A phenylalanine sits midway along a helix of the target, a sulfurtransferase from Moraxellaceae, in a largely helical site that mixes nonpolar side chains with polar and charged ones. The starting design was a 63-residue minibinder that met this site with its second and third helices.

Target sequence: MPIEIPTVDSDGHLINHLEWTPEVAHLLAAHDDLVLTEVHLQVLFAMRIFYQRFEHAPATRPLIKFLLQSIGPEMTNAHLMALFNTGLVARTLARLSGLPKPANCL

Starting binder sequence: MDLDEFFEEIERKARKSPEYQTFYQFLQYLARNNPDKSREELLREMRRMYRNFKEFLKALREN

Backbone model:
Amino acid sequence: MPIEIPTVDSDGHLINHLEWTPEVAHLLAAHDDLVLTEVHLQVLFAMRIFYQRFEHAPATRPLIKFLLQSIGPEMTNAHLMALFNTGLVARTLARLSGLPKPANCL
Amino acid sequence: MDLDEFFEEIERKARKSPEYQTFYQFLQYLARNNPDKSREELLREMRRMYRNFKEFLKALREN
């Protein structure tokens, strides 16, 4: 049975974040030709745990701060850019973790 | 403590905590995607991840 992809908006973000699973994450990442590893999934689960506490996706700096505590000291912005093959870390991670785009500061 | 007992502990906490529900989901993912790892190896790795997860939760509560 093929895995059904939940509804996404025009930017590729899940409409209902409750429909996210790690299997859905692999499908979302395949759109970017990215194959997710265990380290990728650790980052995505950290994003979702953050969202459950604060009810918004993190911007890059708060995200890196919490990833240093969760995964380890090598979690820098440059590492995340390389790991996810993106210059837009916070946006890409929100999308792959099934969360809305990070909120503007204003 | 064996792997089953570990999972039962996390599941009990997940009933009352969305963050633990997410962590439990991650552990289930690891188990089904590492069929060739021994139960002892999985438990060792999952206990390390659990320590890190608890530090993460502590940081979230302080913010």

All structures and binding effects described here were computed, and none was measured in the laboratory.

## Variant 1: Y29F

Y29F removed the hydroxyl from a helix 2 tyrosine that lay against target P22 and L41 and hydrogen-bonded to target H26. The predicted effect was negative. The binder could no longer be placed reliably, which suggested that the bond to the histidine helped to position it.

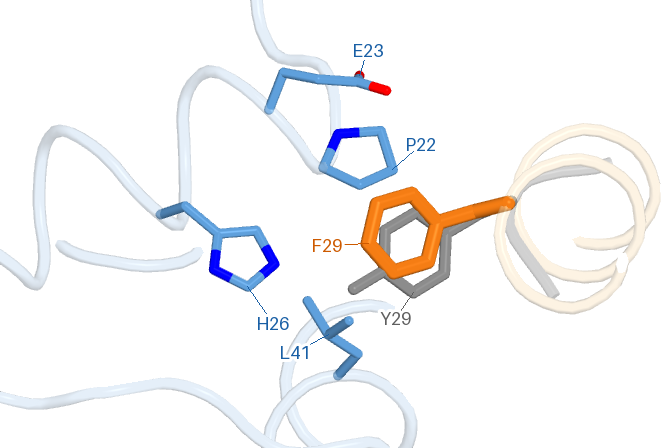
Binder edit Y29F near target P22, E23, H26 and L41, with the old side chain gray, the new one orange and target residues blue. These views use one predicted model apiece and draw its polar contacts as dashes; the text goes by what most predictions agree on, which may be fewer bonds.

## Variant 2: E19Q and T22I

E19Q and T22I changed helix 2, where the glutamate touched target I49, and the threonine touched target F45 and I49 and hydrogen-bonded to target Q52. The modelled interaction was about as strong as before. Binder Q19 still met I49, while binder I22 packed against target F45, R48, I49 and Q52. Both the threonine and the backbone of binder P18 had bonded to Q52, and the added packing may have offset the loss of these bonds.

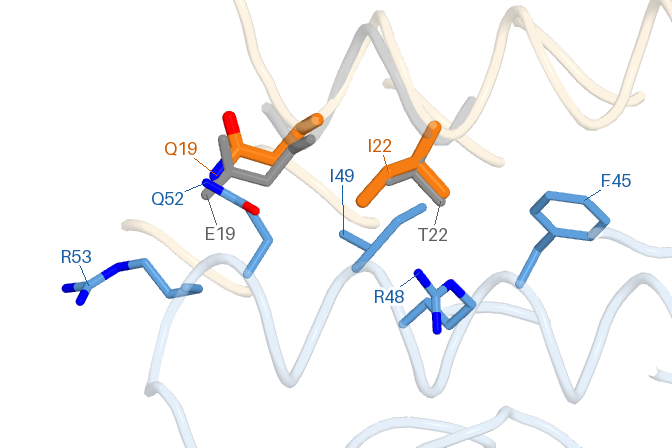
Binder edits T22I and E19Q with target F45, R48, I49, Q52 and R53.

## Variant 3: Y29M

Y29M put a flexible, nonpolar chain in place of the tyrosine that contacted target P22, H26 and L41. The modelled interface deteriorated, and no dependable binding arrangement emerged. Methionine offered neither a flat ring nor a hydroxyl, so nonpolar bulk alone appeared insufficient.

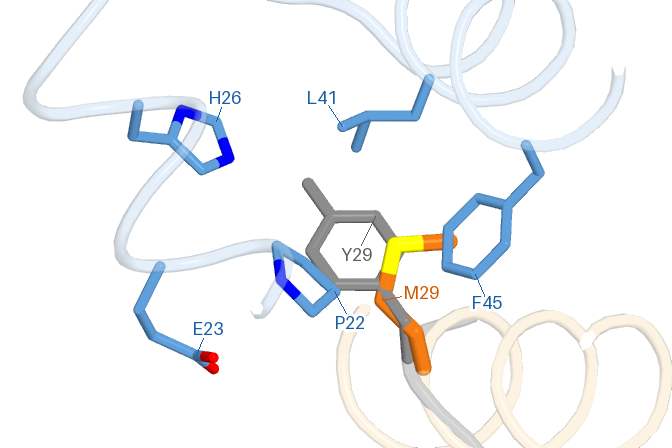
Binder edit Y29M with target P22, E23, H26, L41 and F45.

## Variant 4: Y29E and N34S

Y29E made the same partner of target H26 acidic, and N34S shortened a loop residue that only grazed target E38. The pair was predicted to destabilize the complex greatly, leaving its geometry uncertain. A carboxylate would probably be ill suited to nonpolar target P22 and L41 and acidic E23, although the loop edit may have contributed.

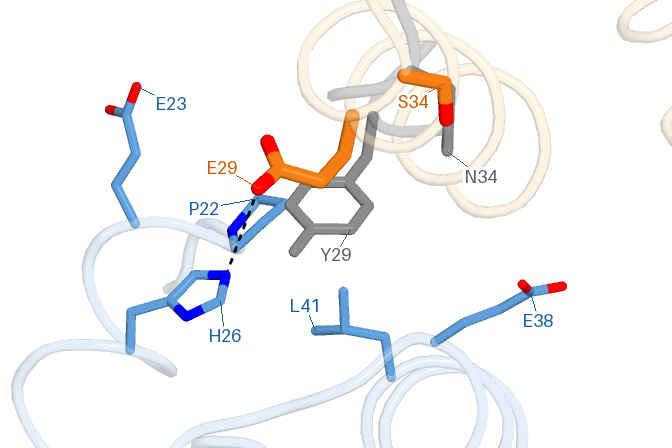
Binder edits Y29E and N34S with target P22, E23, H26, E38 and L41.

## Variant 5: A59I and N63Q

A59I in helix 3 and N63Q at the binder's tail enlarged residues that both rested on target F66. The predicted effect was neutral. Binder I59 stayed on F66 and binder Q63 moved to target F54, so this end of the interface seemed to accept larger side chains without rewarding them.

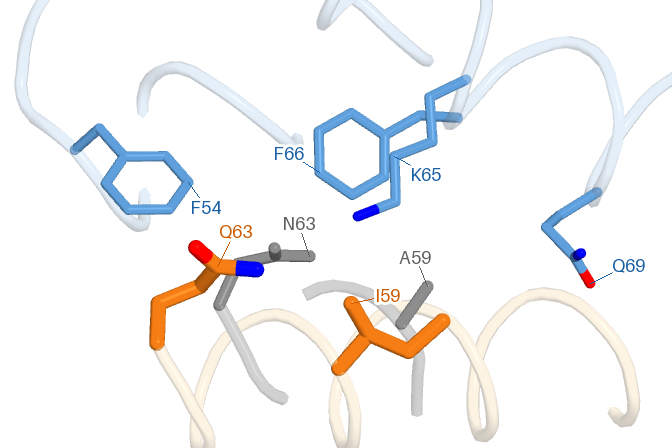
Binder edits N63Q and A59I with target F54, K65, F66 and Q69.

## Variant 6: Q25W and E55T

Q25W replaced a helix 2 glutamine lying against target P22 and F45, and E55T replaced a helix 3 glutamate with no lasting target contact. The modelled interaction got weaker, and the binder's position was unresolved. Tryptophan may have been too bulky for the space, or threonine, a poorer helix former, may have unsettled helix 3.

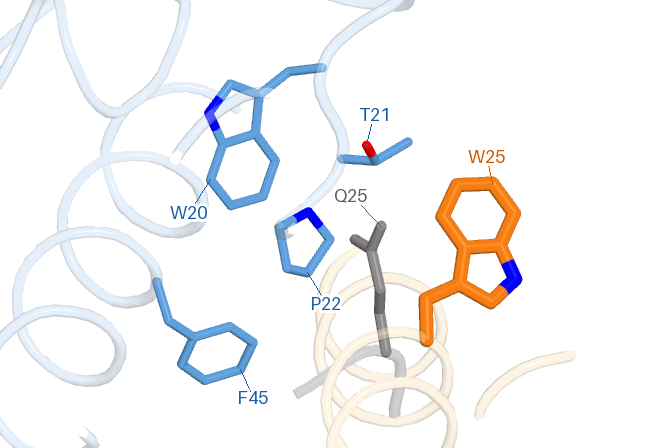
Binder edit Q25W with target W20, T21, P22 and F45.

## Variant 7: N63Q

N63Q, this time alone, lengthened the terminal asparagine that touched target F66. The modelled interface was essentially no better or worse. The glutamine reached both target F54 and F66, while binder P18 lost its backbone bond to target Q52. Contacts made by a chain end may count for little because it tends to be mobile.

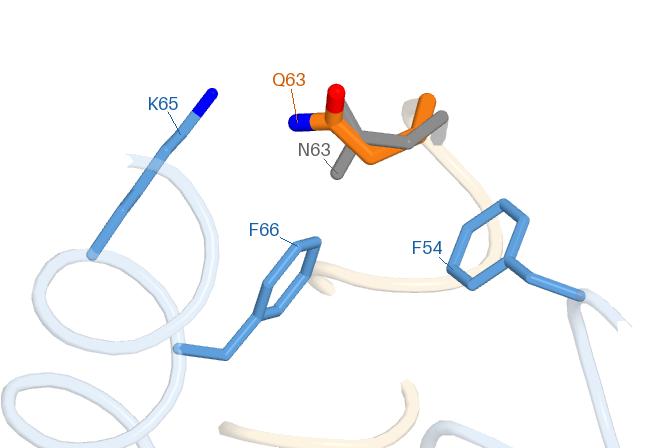
Binder edit N63Q with target F54, K65 and F66.

## Variant 8: Y29S

Y29S kept a hydroxyl but removed the ring that rested on target P22 and L41 beside H26. The predicted effect was strongly negative, and no trustworthy pose remained. Serine was presumably too short either to cover the nonpolar patch or to reach the histidine.

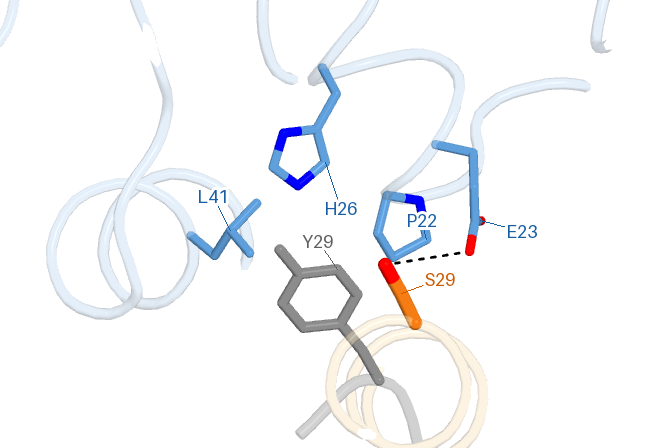
Binder edit Y29S with target P22, E23, H26 and L41.

## Variant 9: Q25L and Y29F

Q25L and Y29F made neighbouring turns of helix 2 less polar. The glutamine had touched target P22 and F45, and the tyrosine target P22, H26 and L41. Together the edits were predicted to destabilize the complex, and its arrangement was uncertain. Y29F had done the same alone, so leucine evidently did not make up for the missing hydroxyl.

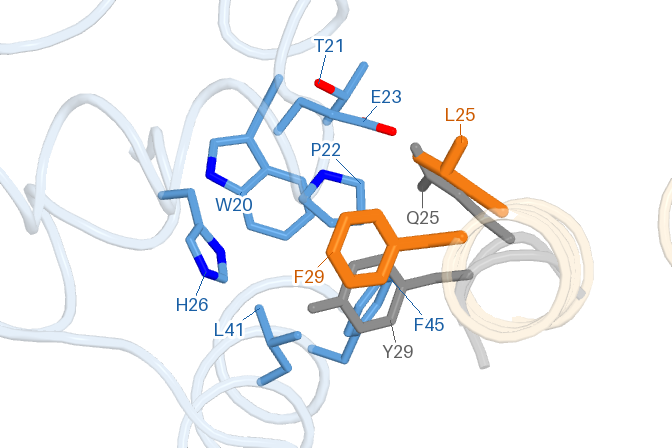
Binder edits Y29F and Q25L with target W20, T21, P22, E23, H26, L41 and F45.

## Variant 10: Y29S and A59L

Y29S shortened the tyrosine facing target P22, H26 and L41, while A59L enlarged the alanine on target F66. The modelled interface deteriorated sharply, with no reliable placement of the binder. Y29S alone could account for this, leaving the leucine's own effect unknown.

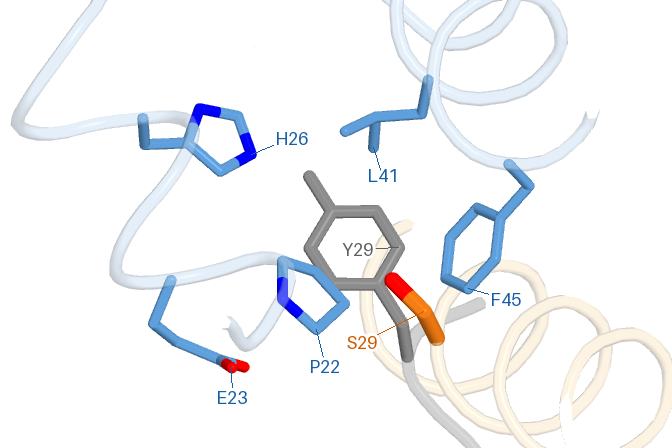
Binder edit Y29S with target P22, E23, H26, L41 and F45.

## Variant 11: N52I

N52I replaced a helix 3 asparagine that hydrogen-bonded to the backbone of target S70. The edit was predicted to stabilize the complex, and this variant succeeded the starting design as the best design so far. The isoleucine packed against target S70 and I71, and binder E55 now touched S70 too. Covering the nonpolar I71 was probably worth more than a hydrogen bond for which water could compete.

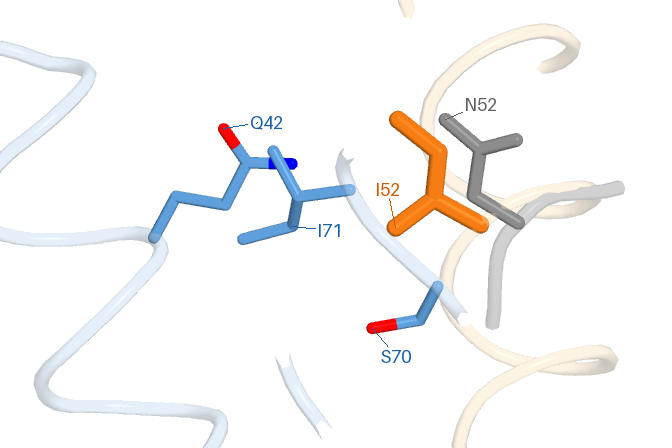
Binder edit N52I with target Q42, S70 and I71.

## Variant 12: T22F and Q25K

T22F and Q25K were added to the N52I design. The threonine had touched target F45 and I49 and bonded to target Q52, and the glutamine had touched target P22 and F45. The modelled interaction got much weaker, and the binder found no convincing pose. The ring may have crowded the target helix, or the lysine may have put a charge against nonpolar surface.

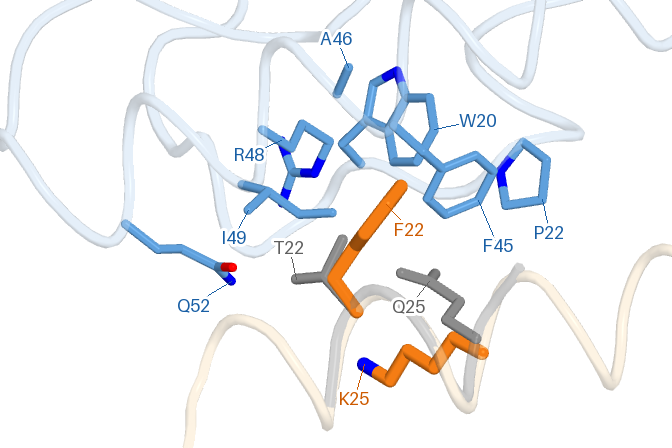
Binder edits T22F and Q25K, laid onto the earlier design's pose, with target W20, P22, F45, A46, R48, I49 and Q52.

## Variant 13: F56M and R61E

F56M replaced a helix 3 ring seated among target A46, I49, F66 and S70, and R61E reversed a charge that scarcely met target R53. The predicted effect was positive, and both edits were carried forward. Methionine kept the ring's partners and added target F45 and I71, while binder E61 stayed peripheral. Binder Y29 gained contact with target E23, but binder Q25, F26 and I52 drew away from target F45, Q42 and S70, respectively. The flexible methionine may have fitted the hollow better, though the new charge near R53 could also have helped.

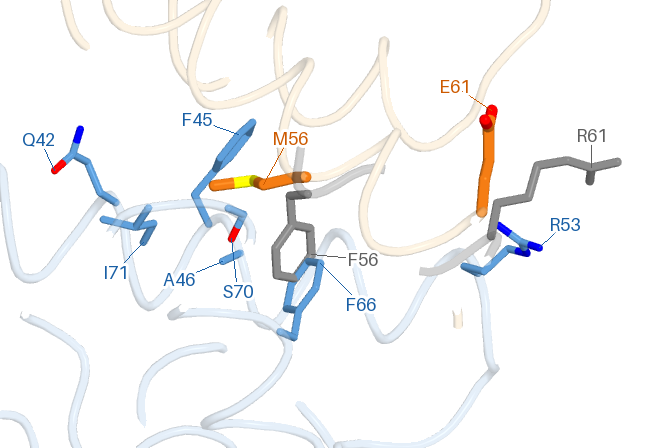
Binder edits F56M and R61E with target Q42, F45, A46, R53, F66, S70 and I71.

## Variant 14: F26Q and E55R

F26Q exchanged a helix 2 ring lying on target F45 for an amide, and E55R reversed the charge of the residue touching target S70. The modelled interface improved greatly, making this the best design so far. Binder Q26 still met F45, while binder R55 packed against S70 and hydrogen-bonded to its backbone. Helix 2 contacts also shifted: binder E19 reached target Q52, binder T22 traded target F45 for R48, and binder Q25 regained F45. Binder M49 left target Q42. A positive charge near the end of the target helix, or a better seating of helix 2, could explain the gain, but neither edit was tested alone.

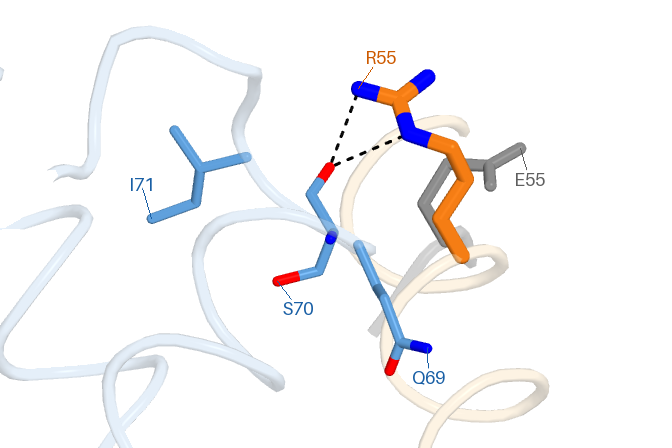
Binder edit E55R with target Q69, S70 and I71.

## Variant 15: E19L and Q26Y

E19L replaced the glutamate against target I49 and Q52, and Q26Y replaced the glutamine on target F45. The modelled interaction held roughly steady, and neither edit was kept. Leucine retained the same partners, and tyrosine spread across target P22, L41 and F45. Binder P18 regained its backbone bond to target Q52, while binder Q25 lost a bond to the backbone of target W20. Gains and losses may have cancelled.

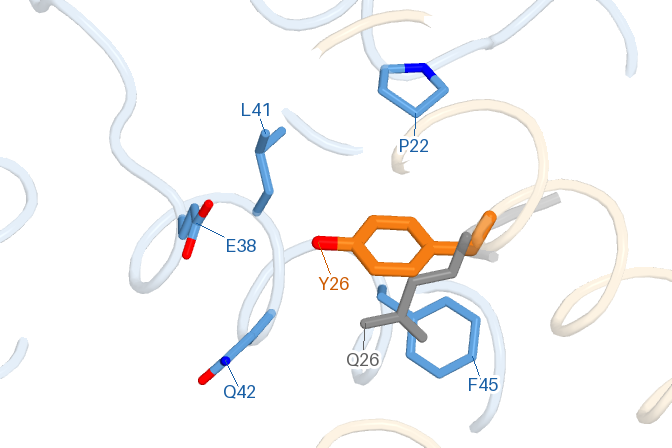
Binder edit Q26Y with target P22, E38, L41, Q42 and F45.

## Variant 16: R55K

R55K changed the arginine that touched target S70 and bonded to its backbone. The predicted effect was negligible, and arginine was retained. Lysine kept the packing without the hydrogen bond, suggesting that a long, positive side chain sufficed here.

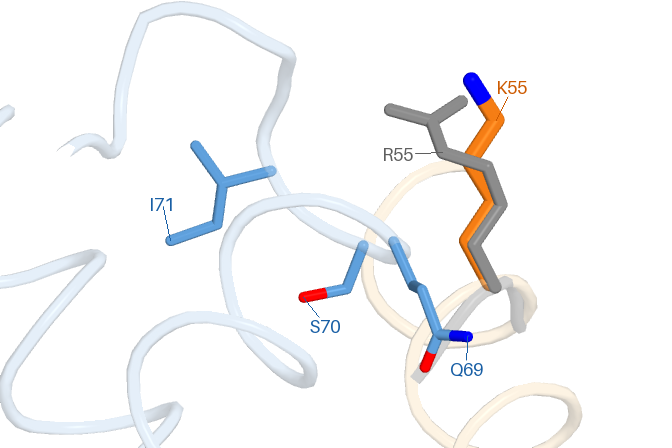
Binder edit R55K with target Q69, S70 and I71.

## Variant 17: T22K and Q26L

T22K replaced the threonine that touched target R48 and I49 and bonded to Q52, and Q26L replaced the glutamine on target F45. The modelled interaction got weaker. Lysine still bonded to target Q52 and packed against F45, I49 and Q52, and leucine stayed on F45. Binder K37 gained a salt bridge to target E38, but binder Q25 lost its W20 bond and F45 contact, and binder P18 left target Q52. Those losses, or a positive charge near target R48, may have been responsible, although the contacts gave no clear answer.

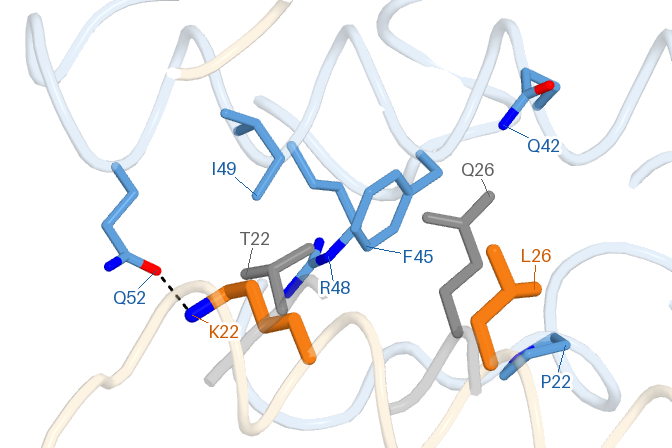
Binder edits T22K and Q26L with target P22, Q42, F45, R48, I49 and Q52.

## What the target favors

The best design overall was variant 14, which carried F26Q, N52I, E55R, F56M and R61E. Its interface was modelled with confidence, and its predicted binding was far stronger than that of the starting design.

Final binder sequence: MDLDEFFEEIERKARKSPEYQTFYQQLQYLARNNPDKSREELLREMRRMYRIFKRMLKALEEN

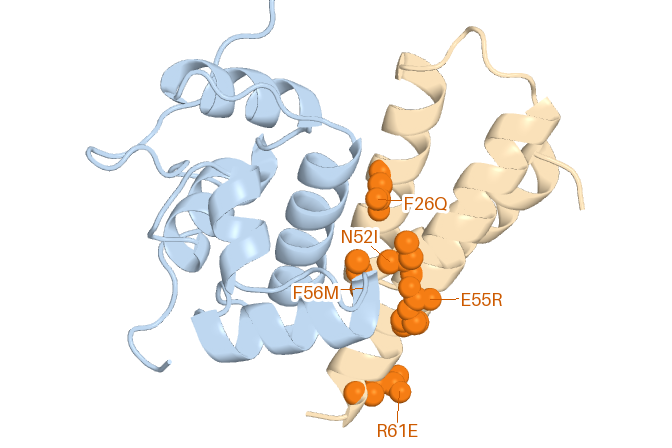
The whole final complex, with the target pale blue, the binder pale orange and side chains that differ from the start as orange spheres.

On helix 2, the predictions favored tyrosine at binder position 29, with its ring on target P22 and L41 and its hydroxyl at H26. Every replacement tried there fared worse. They also favored a modest side chain at binder position 22, by target I49 and Q52, and glutamine at 25, by target W20 and F45, although both were edited only in pairs. Position 26 appeared to accept either an amide or a ring against F45.

On helix 3, the predictions favored nonpolar packing on target I71, supplied by isoleucine at binder position 52. The best combination also had flexible methionine at 56, among target A46, I49, F66 and I71, and a long, positive side chain at 55, beside target S70. Binder L60, never edited, covered target F50, F54 and F66, while extra bulk at 59 and 63 brought no predicted benefit. The changes to avoid were loss of the tyrosine and, less certainly, large rings or lysines at binder positions 22 and 25.